Substitutions in a minibinder against a Lacibacter L,D-transpeptidase-like protein

The surface this binder covers on the L,D-transpeptidase-like protein from Lacibacter runs from a patch of beta strands, across loops, to a helical stretch. It mixes hydrophobic side chains with lysines, asparagines and exposed backbone. The binder, 71 residues long, lays two helices over it.

Target sequence, possibly one domain of the protein: MKLFIAASFLLTGSLISCSANSNSDSSSSSSTSTTAVKKTTTAPATASKSGIRSMQKFNRPQGMVTGPVRIVIDKSDFELRVYDSKGLLAAYPVVFGLKPLEDKFMQGDRRTPEGIFKVVYNKQHKLWRKMLMLDYPTKESYSKFNSRKINGQVPANASIGNGIGIHGVETGNDYFIDRYYNWTNGCISLKNAHIDDLAVYVKAGTTVIIQK

Starting binder: MKEIKKQYDRQLDQAYEVYLQQIDALNETSDPDDDEGFIKKYEKIKKKYFEDMDHAFKVMLELYRKAIKEQ

Folding the sequences together gives this model.
């Protein structure tokens, strides 16, 4: 029998595992990999009460962007905001890793890191529409990580992780954002039309602030 | 002991500066029509960065180990 070796080769362009769940995308079809739900063996879901979450665009004279763009991602609001020198340009609903309200400590913790980052690239992504890759881990990321090792907050053999970006969803999964489904391993996820719109503002070097 | 931490912090700063400089150079020289080539080069830059960070950490641990044994 052939092994899964060939399947992992297709992820070279996404070697950066914003989702170690890219594995679970294929395995979740056969398993209950998002087993956090197992703790609550009782039934009811509230997903039916989720509304449609839409992007917001803010009027500008002549529709112009003025000066450098910066992005602020507010984890508690589940929102990504785009600013220029004159103020707010756009806001997009987003979702995160499974544990969004805590800063990322290590690889595998499914948390979205907090801090100040820069965009490395803005490119198409085969599975998730577009990828806006961030420069995580920064030196500040490493400083926090090592302090946490010293303080016993992470295991001594933990890895800091890599591959944190801003991306869309698989085709047909925009409803993940509507339902506040924090499906990533730490990346920031948008609806596919929203990542297309956001990407117009974003180039290499764009500042991204991720905060609680 | 504090000097060991300062050396480590300087090595982290240096590795991160090299990482950012190499990213800037890649973006300035890359073919905008070759995403696969760009990403492949970026992954090499990132691998070097992780090696430098890991090296700095190993050096720090070794210096702490020596300092403790010499007490």
């Amino acid at each position: 029998m052939k092994l899964f070796i060939a399947a992992s080769f297709l992820l070279t362009g996404s070697l950066i595992s914003c989702s170690a769940n890219s594995n679970s995308d294929s395995s979740s079809s056969s398993s209950t990999s998002t087993t956090a739900v197992k703790k609550t063996t009782t039934a009811p879901a509230t997903a039916s009460k989720s509304g449609i979450r839409s992007m917001q665009k803010f009027n500008r004279p002549q529709g112009m962007v003025t000066g450098p763009v910066r992005i602020v991602i507010d984890k508690s609001d589940f929102e990504l905001r785009v600013y220029d020198s004159k103020g707010l340009l756009a806001a997009y609903p987003v979702v995160f890793g499974l544990k969004p309200l805590e800063d990322k400590f290590m690889q595998g913790d499914r948390r979205t890191p907090e801090g100040i980052f820069k965009v490395v690239y803005n490119k198409q992504h085969k599975l998730w529409r577009k990828m806006l890759m961030l420069d995580y881990p920064t030196k500040e990321s490493y400083s926090k990580f090592n302090s946490r090792k010293i303080n016993g907050q992470v295991p001594a053999n933990a890895s800091i992780g890599n591959g944190i970006g801003i991306h869309g969803v698989e085709t047909g999964n925009d409803y993940f954002i509507d339902r506040y489904y924090n499906w990533t391993n730490g990346c920031i996820s948008l609806k596919n039309a929203h990542i297309d719109d956001l990407a117009v503002y974003v180039k290499a070097g764009t500042t991204v602030i991720i905060q609680k | 002991m504090k000097e060991i931490k300062k050396q480590y912090d300087r090595q982290l700063d240096q590795a991160y500066e090299v990482y950012l400089q190499q990213i800037d150079a890649l973006n300035e020289t890359s073919d905008p029509d070759d995403d696969e080539g760009f990403i492949k080069k970026y992954e090499k830059i990132k691998k070097k960065y992780f090696e430098d960070m890991d090296h700095a950490f190993k050096v720090m641990l070794e210096l702490y180990r020596k300092a403790i044994k010499e007490q």

All structures and outcomes here come from prediction, and none has been checked by experiment. Each variant is compared with the template, the best design up to that point.

Variant 1. F38Y, in helix 2, is strongly disfavored by the calculation. The binder's Phe38 rests against target Tyr121 and Lys123, and with tyrosine there the model finds no reliable binding arrangement. The only addition is a hydroxyl, so the site may lack room or a hydrogen-bond partner for it.

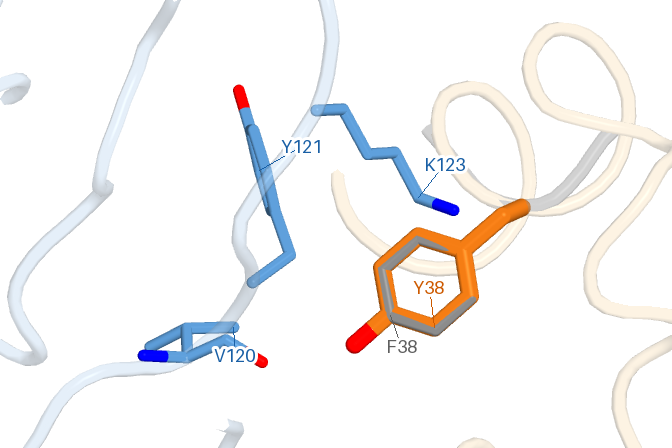
F38Y overlaid on the template's pose near target Val120, Tyr121 and Lys123, with the old side chain gray, the new one orange and target residues blue. These views use one predicted model apiece and draw its polar contacts as dashes; the text counts only contacts that most of the models share.

Variant 2. With Y8W, in helix 1, predicted affinity increases. Tyr8 hydrogen-bonds to target Asn146, whereas tryptophan lies against that residue. Elsewhere, binder Leu12 gains contact with target Lys139, and binder Phe57 with target Lys149. A broad ring and the accompanying contacts seem to be worth more than the hydrogen bond. This variant becomes the template.

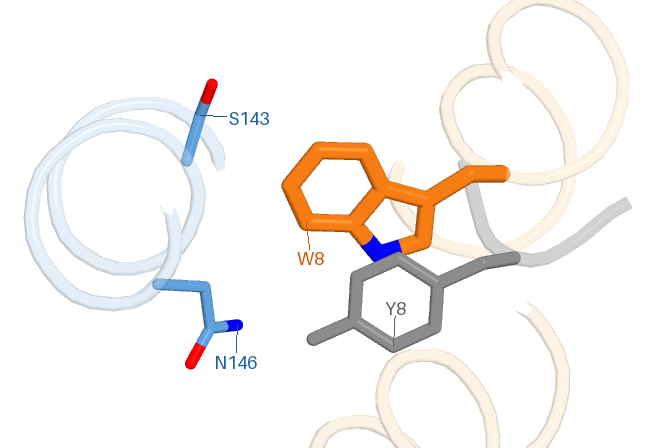
Y8W beside target Ser143 and Asn146.

Variant 3. Y16N, in helix 1, underperforms badly in silico. Tyr16 hydrogen-bonds to target Asp135 while its ring meets Thr138 and Lys139. The variant cannot be placed on the target with confidence. Asparagine can form hydrogen bonds too, but it probably lacks the reach and surface to do both jobs.

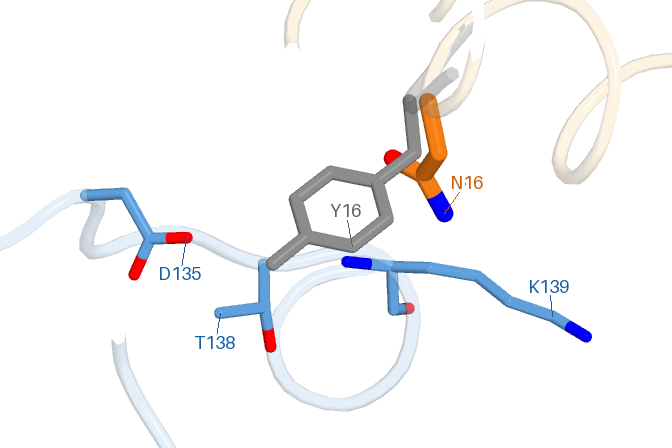
Y16N overlaid on the template's pose, with target Asp135, Thr138 and Lys139.

Variant 4. L61R, in helix 2, lowers predicted affinity. Leu61 only grazes target Ile150, and arginine finds no lasting partner. The binder shifts: its Phe57 leaves target Lys149 and Ile150 and picks up Tyr142, and its Tyr19 loses a hydrogen bond to the backbone of target Asp135. A positive charge may be unwelcome near this lysine-bearing stretch, so even a peripheral position can matter.

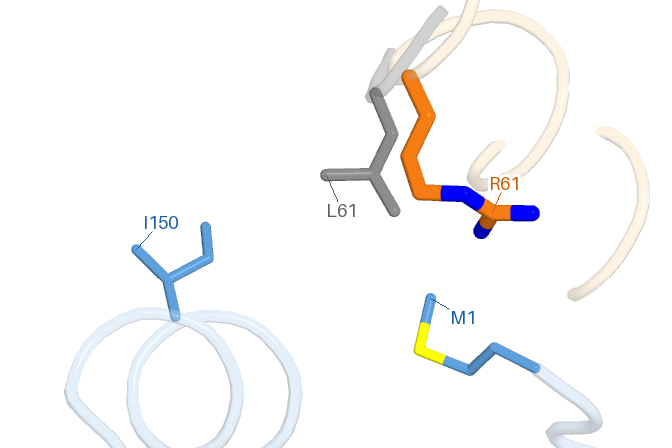
L61R with target Met1 and Ile150.

Variant 5. The calculation strongly disfavors Y42L, in helix 2. Tyr42 sits against Val120 and Tyr121 on the target's strands, and the leucine variant yields no dependable complex. Leucine keeps the hydrophobic character, which suggests that the flat ring or its hydroxyl is also needed.

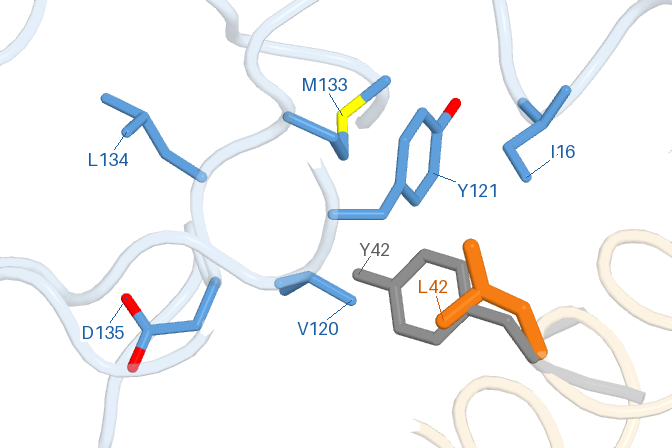
Y42L overlaid on the template's pose, with target residues including Val120, Tyr121 and Met133.

Variant 6. L12M, in helix 1, leaves predicted affinity essentially unchanged. Leu12 touches target Lys139 and Ser143, while methionine keeps only Lys139, and binder Phe50 loses contact with target Tyr142. Either aliphatic side chain appears adequate beside the lysine's hydrocarbon stem. The template keeps leucine.

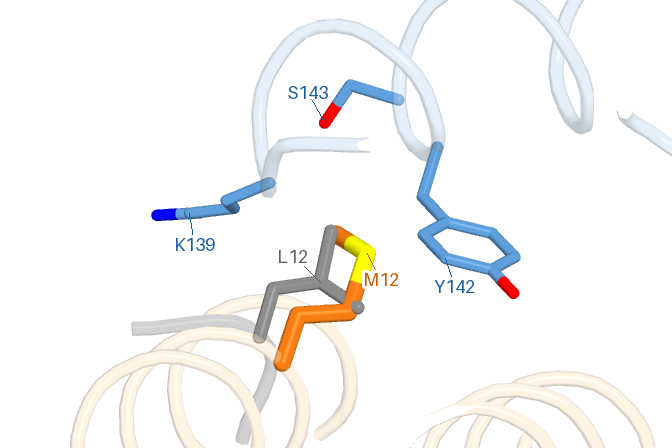
L12M with target Lys139, Tyr142 and Ser143.

Variant 7. F57Y, in helix 2, performs on a par with the template in silico. Phe57 lies against target Asn146, Lys149 and Ile150, and tyrosine retains Asn146 and Lys149. The hydroxyl gains no hydrogen bond to the target, but these partly polar surroundings seem to accept it. Phenylalanine stays.

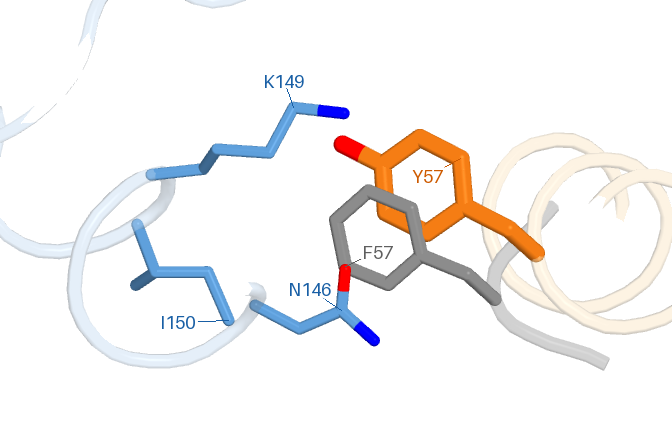
F57Y with target Asn146, Lys149 and Ile150.

Variant 8. With Y42W, predicted affinity decreases sharply. Tryptophan replaces the tyrosine that covers target Val120 and Tyr121, and the model no longer settles on a trustworthy placement. Since leucine fares similarly, neither hydrophobicity nor aromaticity alone seems enough. The site probably depends on tyrosine's particular shape, and perhaps its hydroxyl.

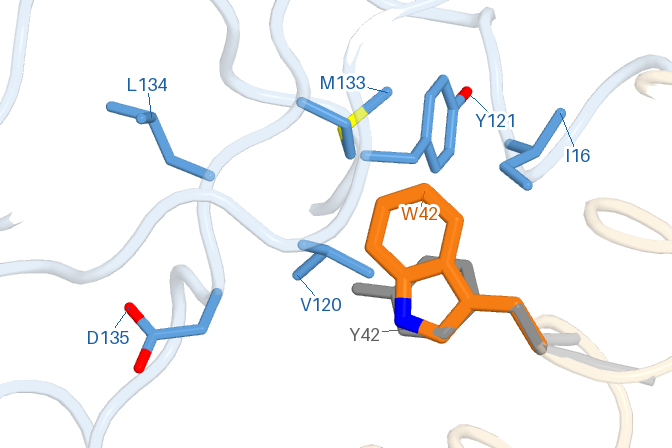
Y42W overlaid on the template's pose, with target residues including Val120, Tyr121 and Met133.

Variant 9. Y16S is heavily disfavored by the calculation. Serine keeps a hydroxyl, but holds it close to the binder's backbone and has no ring to set against target Thr138 and Lys139. As with asparagine, no credible complex emerges. Both results suggest that the tyrosine ring supplies contact surface while carrying the hydroxyl out to target Asp135.

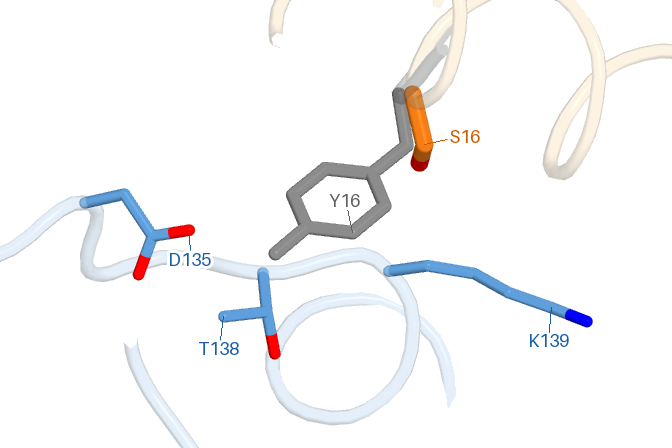
Y16S overlaid on the template's pose, with target Asp135, Thr138 and Lys139.

Variant 10. D35P, in helix 2, underperforms by a wide margin in silico. Asp35 lies against target Lys123 and forms a salt bridge with it, while the proline variant's position on the target is uncertain. Proline removes the charge and also constrains the backbone, and this variant cannot separate the two effects.

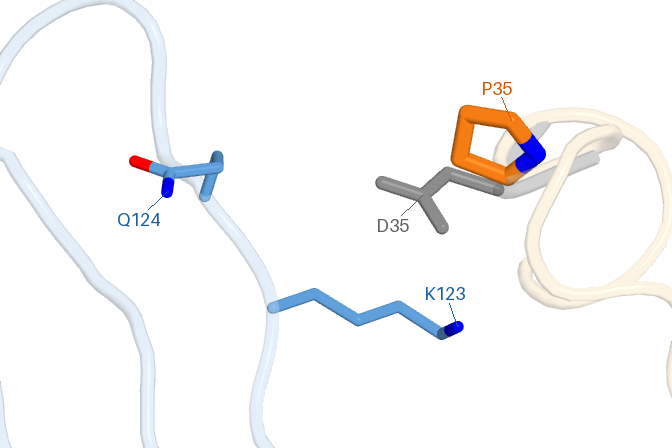
D35P overlaid on the template's pose, with target Lys123 and Gln124.

Variant 11. With F50Q, in helix 2, predicted affinity increases greatly. Phe50 rests against target Pro137, Tyr142 and Asn162. Glutamine keeps the Pro137 contact and hydrogen-bonds to Tyr142 and to the backbone of Gly161, while binder Met53 gains contact with target Lys139. The amide probably satisfies polar groups that a phenyl ring can only cover. This is the new template, carrying Y8W and F50Q.

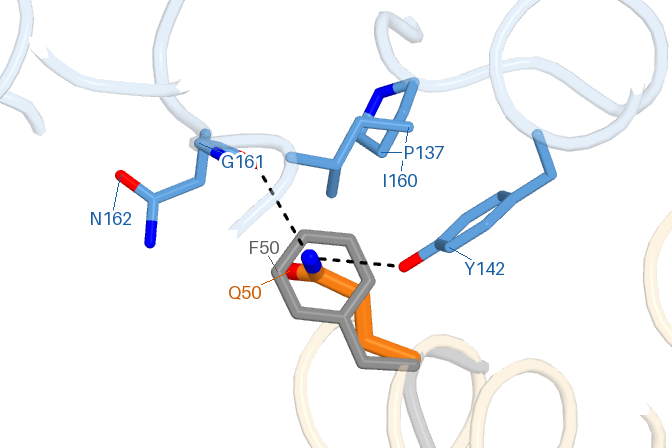
F50Q with target Pro137, Tyr142, Ile160, Gly161 and Asn162.

Variant 12. M53F, in helix 2, causes a large decrease in predicted affinity. Met53 fits against target Lys139 and Tyr142, and with phenylalanine the model offers no convincing bound structure. A flexible, unbranched side chain can presumably follow a space that a rigid ring would crowd.

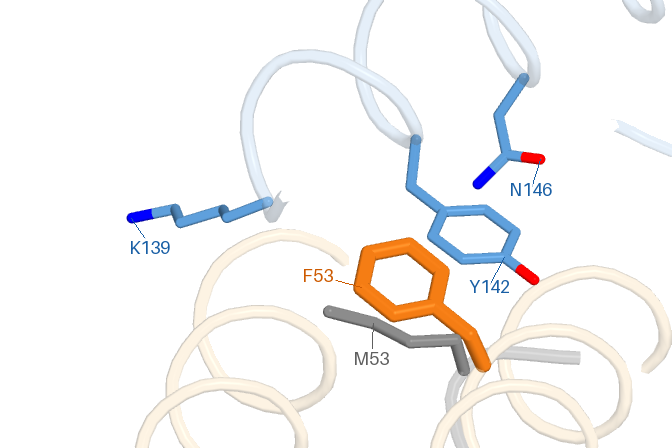
M53F overlaid near target Lys139, Tyr142 and Asn146.

Variant 13. F57Y, now on the template containing Gln50, is again neutral in the calculation. This time tyrosine preserves the phenylalanine's contacts with target Asn146, Lys149 and Ile150. The Ile150 contact thus comes or goes with little apparent consequence, and either ring seems to serve. The template is unchanged.

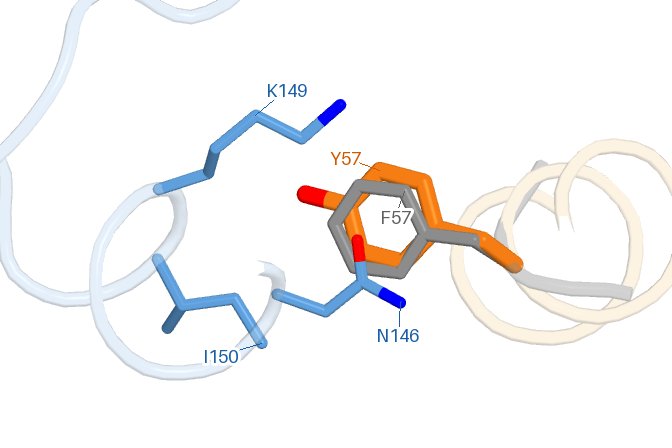
F57Y in the Gln50 background, with target Asn146, Lys149 and Ile150.

Variant 14. F38L underperforms in silico. Leucine still meets target Tyr121 but loses the phenylalanine's contact with Lys123, and neighboring binder Ile39 loses that lysine as well. Taken with F38Y, this suggests that the site suits a ring wide enough to span both target residues, without a polar tip.

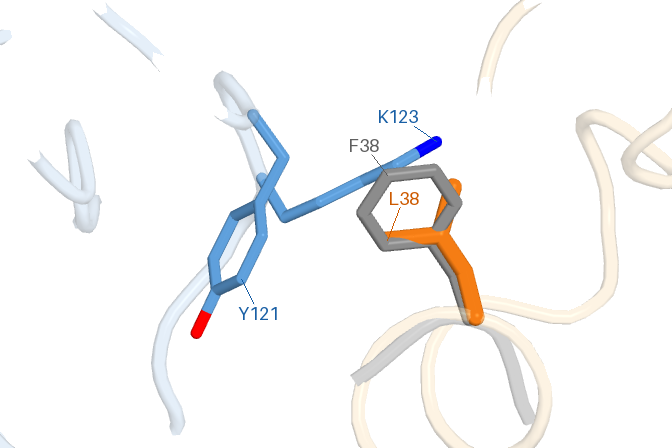
F38L with target Tyr121 and Lys123, the old binder overlaid on the new pose.

Variant 15. Y49M, in helix 2, is disfavored by the calculation. Tyr49 touches target Pro137 and Tyr142 and hydrogen-bonds to the Pro137 backbone, whereas methionine keeps only the Tyr142 contact. Binder Gln50 also loses its hydrogen bond to target Tyr142, and binder Met53 its contact with target Lys139. The tyrosine therefore seems both to anchor the loop and to help position its neighbors.

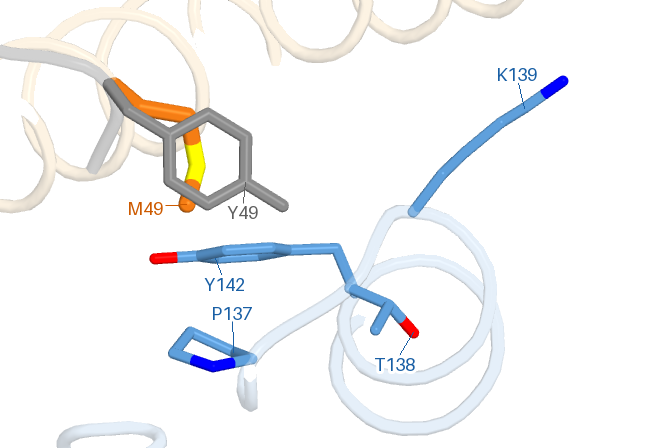
Y49M with target Pro137, Thr138, Lys139 and Tyr142.

Variant 16. K46R, in helix 2, outperforms the template in silico. Lysine and arginine both lie against target Asn162, so the position's own contacts do not explain the gain. The visible difference is a new hydrogen bond from binder Gln50 to that asparagine, which arginine's flat guanidinium group may help to align. The substitution is kept.

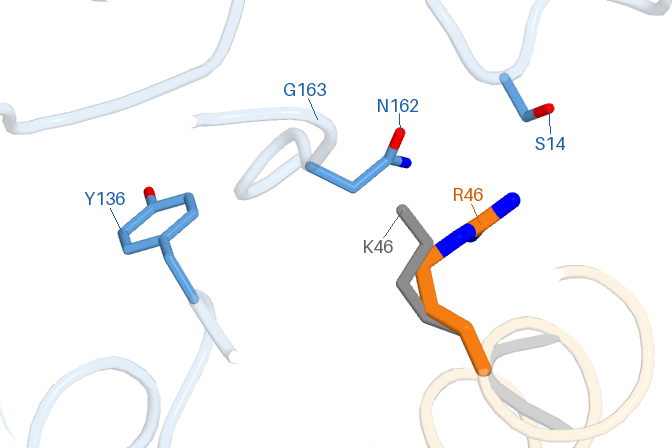
K46R with target Ser14, Tyr136, Asn162 and Gly163.

The best design overall combines Y8W, F50Q and K46R. Its modelled interface is confident, and its predicted affinity is far above that of the starting binder.

Final binder: MKEIKKQWDRQLDQAYEVYLQQIDALNETSDPDDDEGFIKKYEKIRKKYQEDMDHAFKVMLELYRKAIKEQ

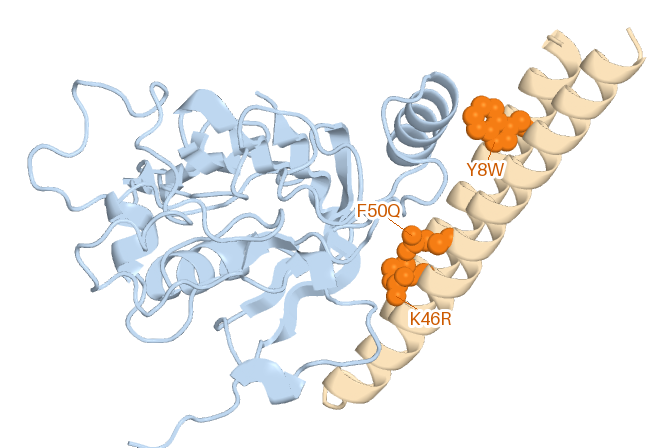
The final complex, with the target pale blue, the binder pale orange and the side chains that differ from the start as orange spheres.

On the target's strands, the predictions favor closely fitted rings from the binder: Phe38 against Tyr121 and Lys123, and Tyr42 against Val120 and Tyr121. Binder Asp35 complements target Lys123 beside them. In the loops, they favor side chains that combine surface contact with hydrogen bonding: Tyr16 to target Asp135, Tyr49 to the target's Pro137 backbone, and Gln50 to target Tyr142, Gly161 and Asn162, with arginine preferred over lysine at nearby binder position 46.

Along the target's helical stretch, the predictions favor tryptophan at binder position 8 and flexible methionine at 53, and accept leucine or methionine at 12 and phenylalanine or tyrosine at 57. Binder Asp9 and Asp13 form salt bridges with target Lys139 in the final model, though neither is varied here. The calculation argues against small polar residues at binder position 16, proline at 35, tyrosine or leucine at 38, leucine or tryptophan at 42, methionine at 49, phenylalanine at 53 and arginine at 61.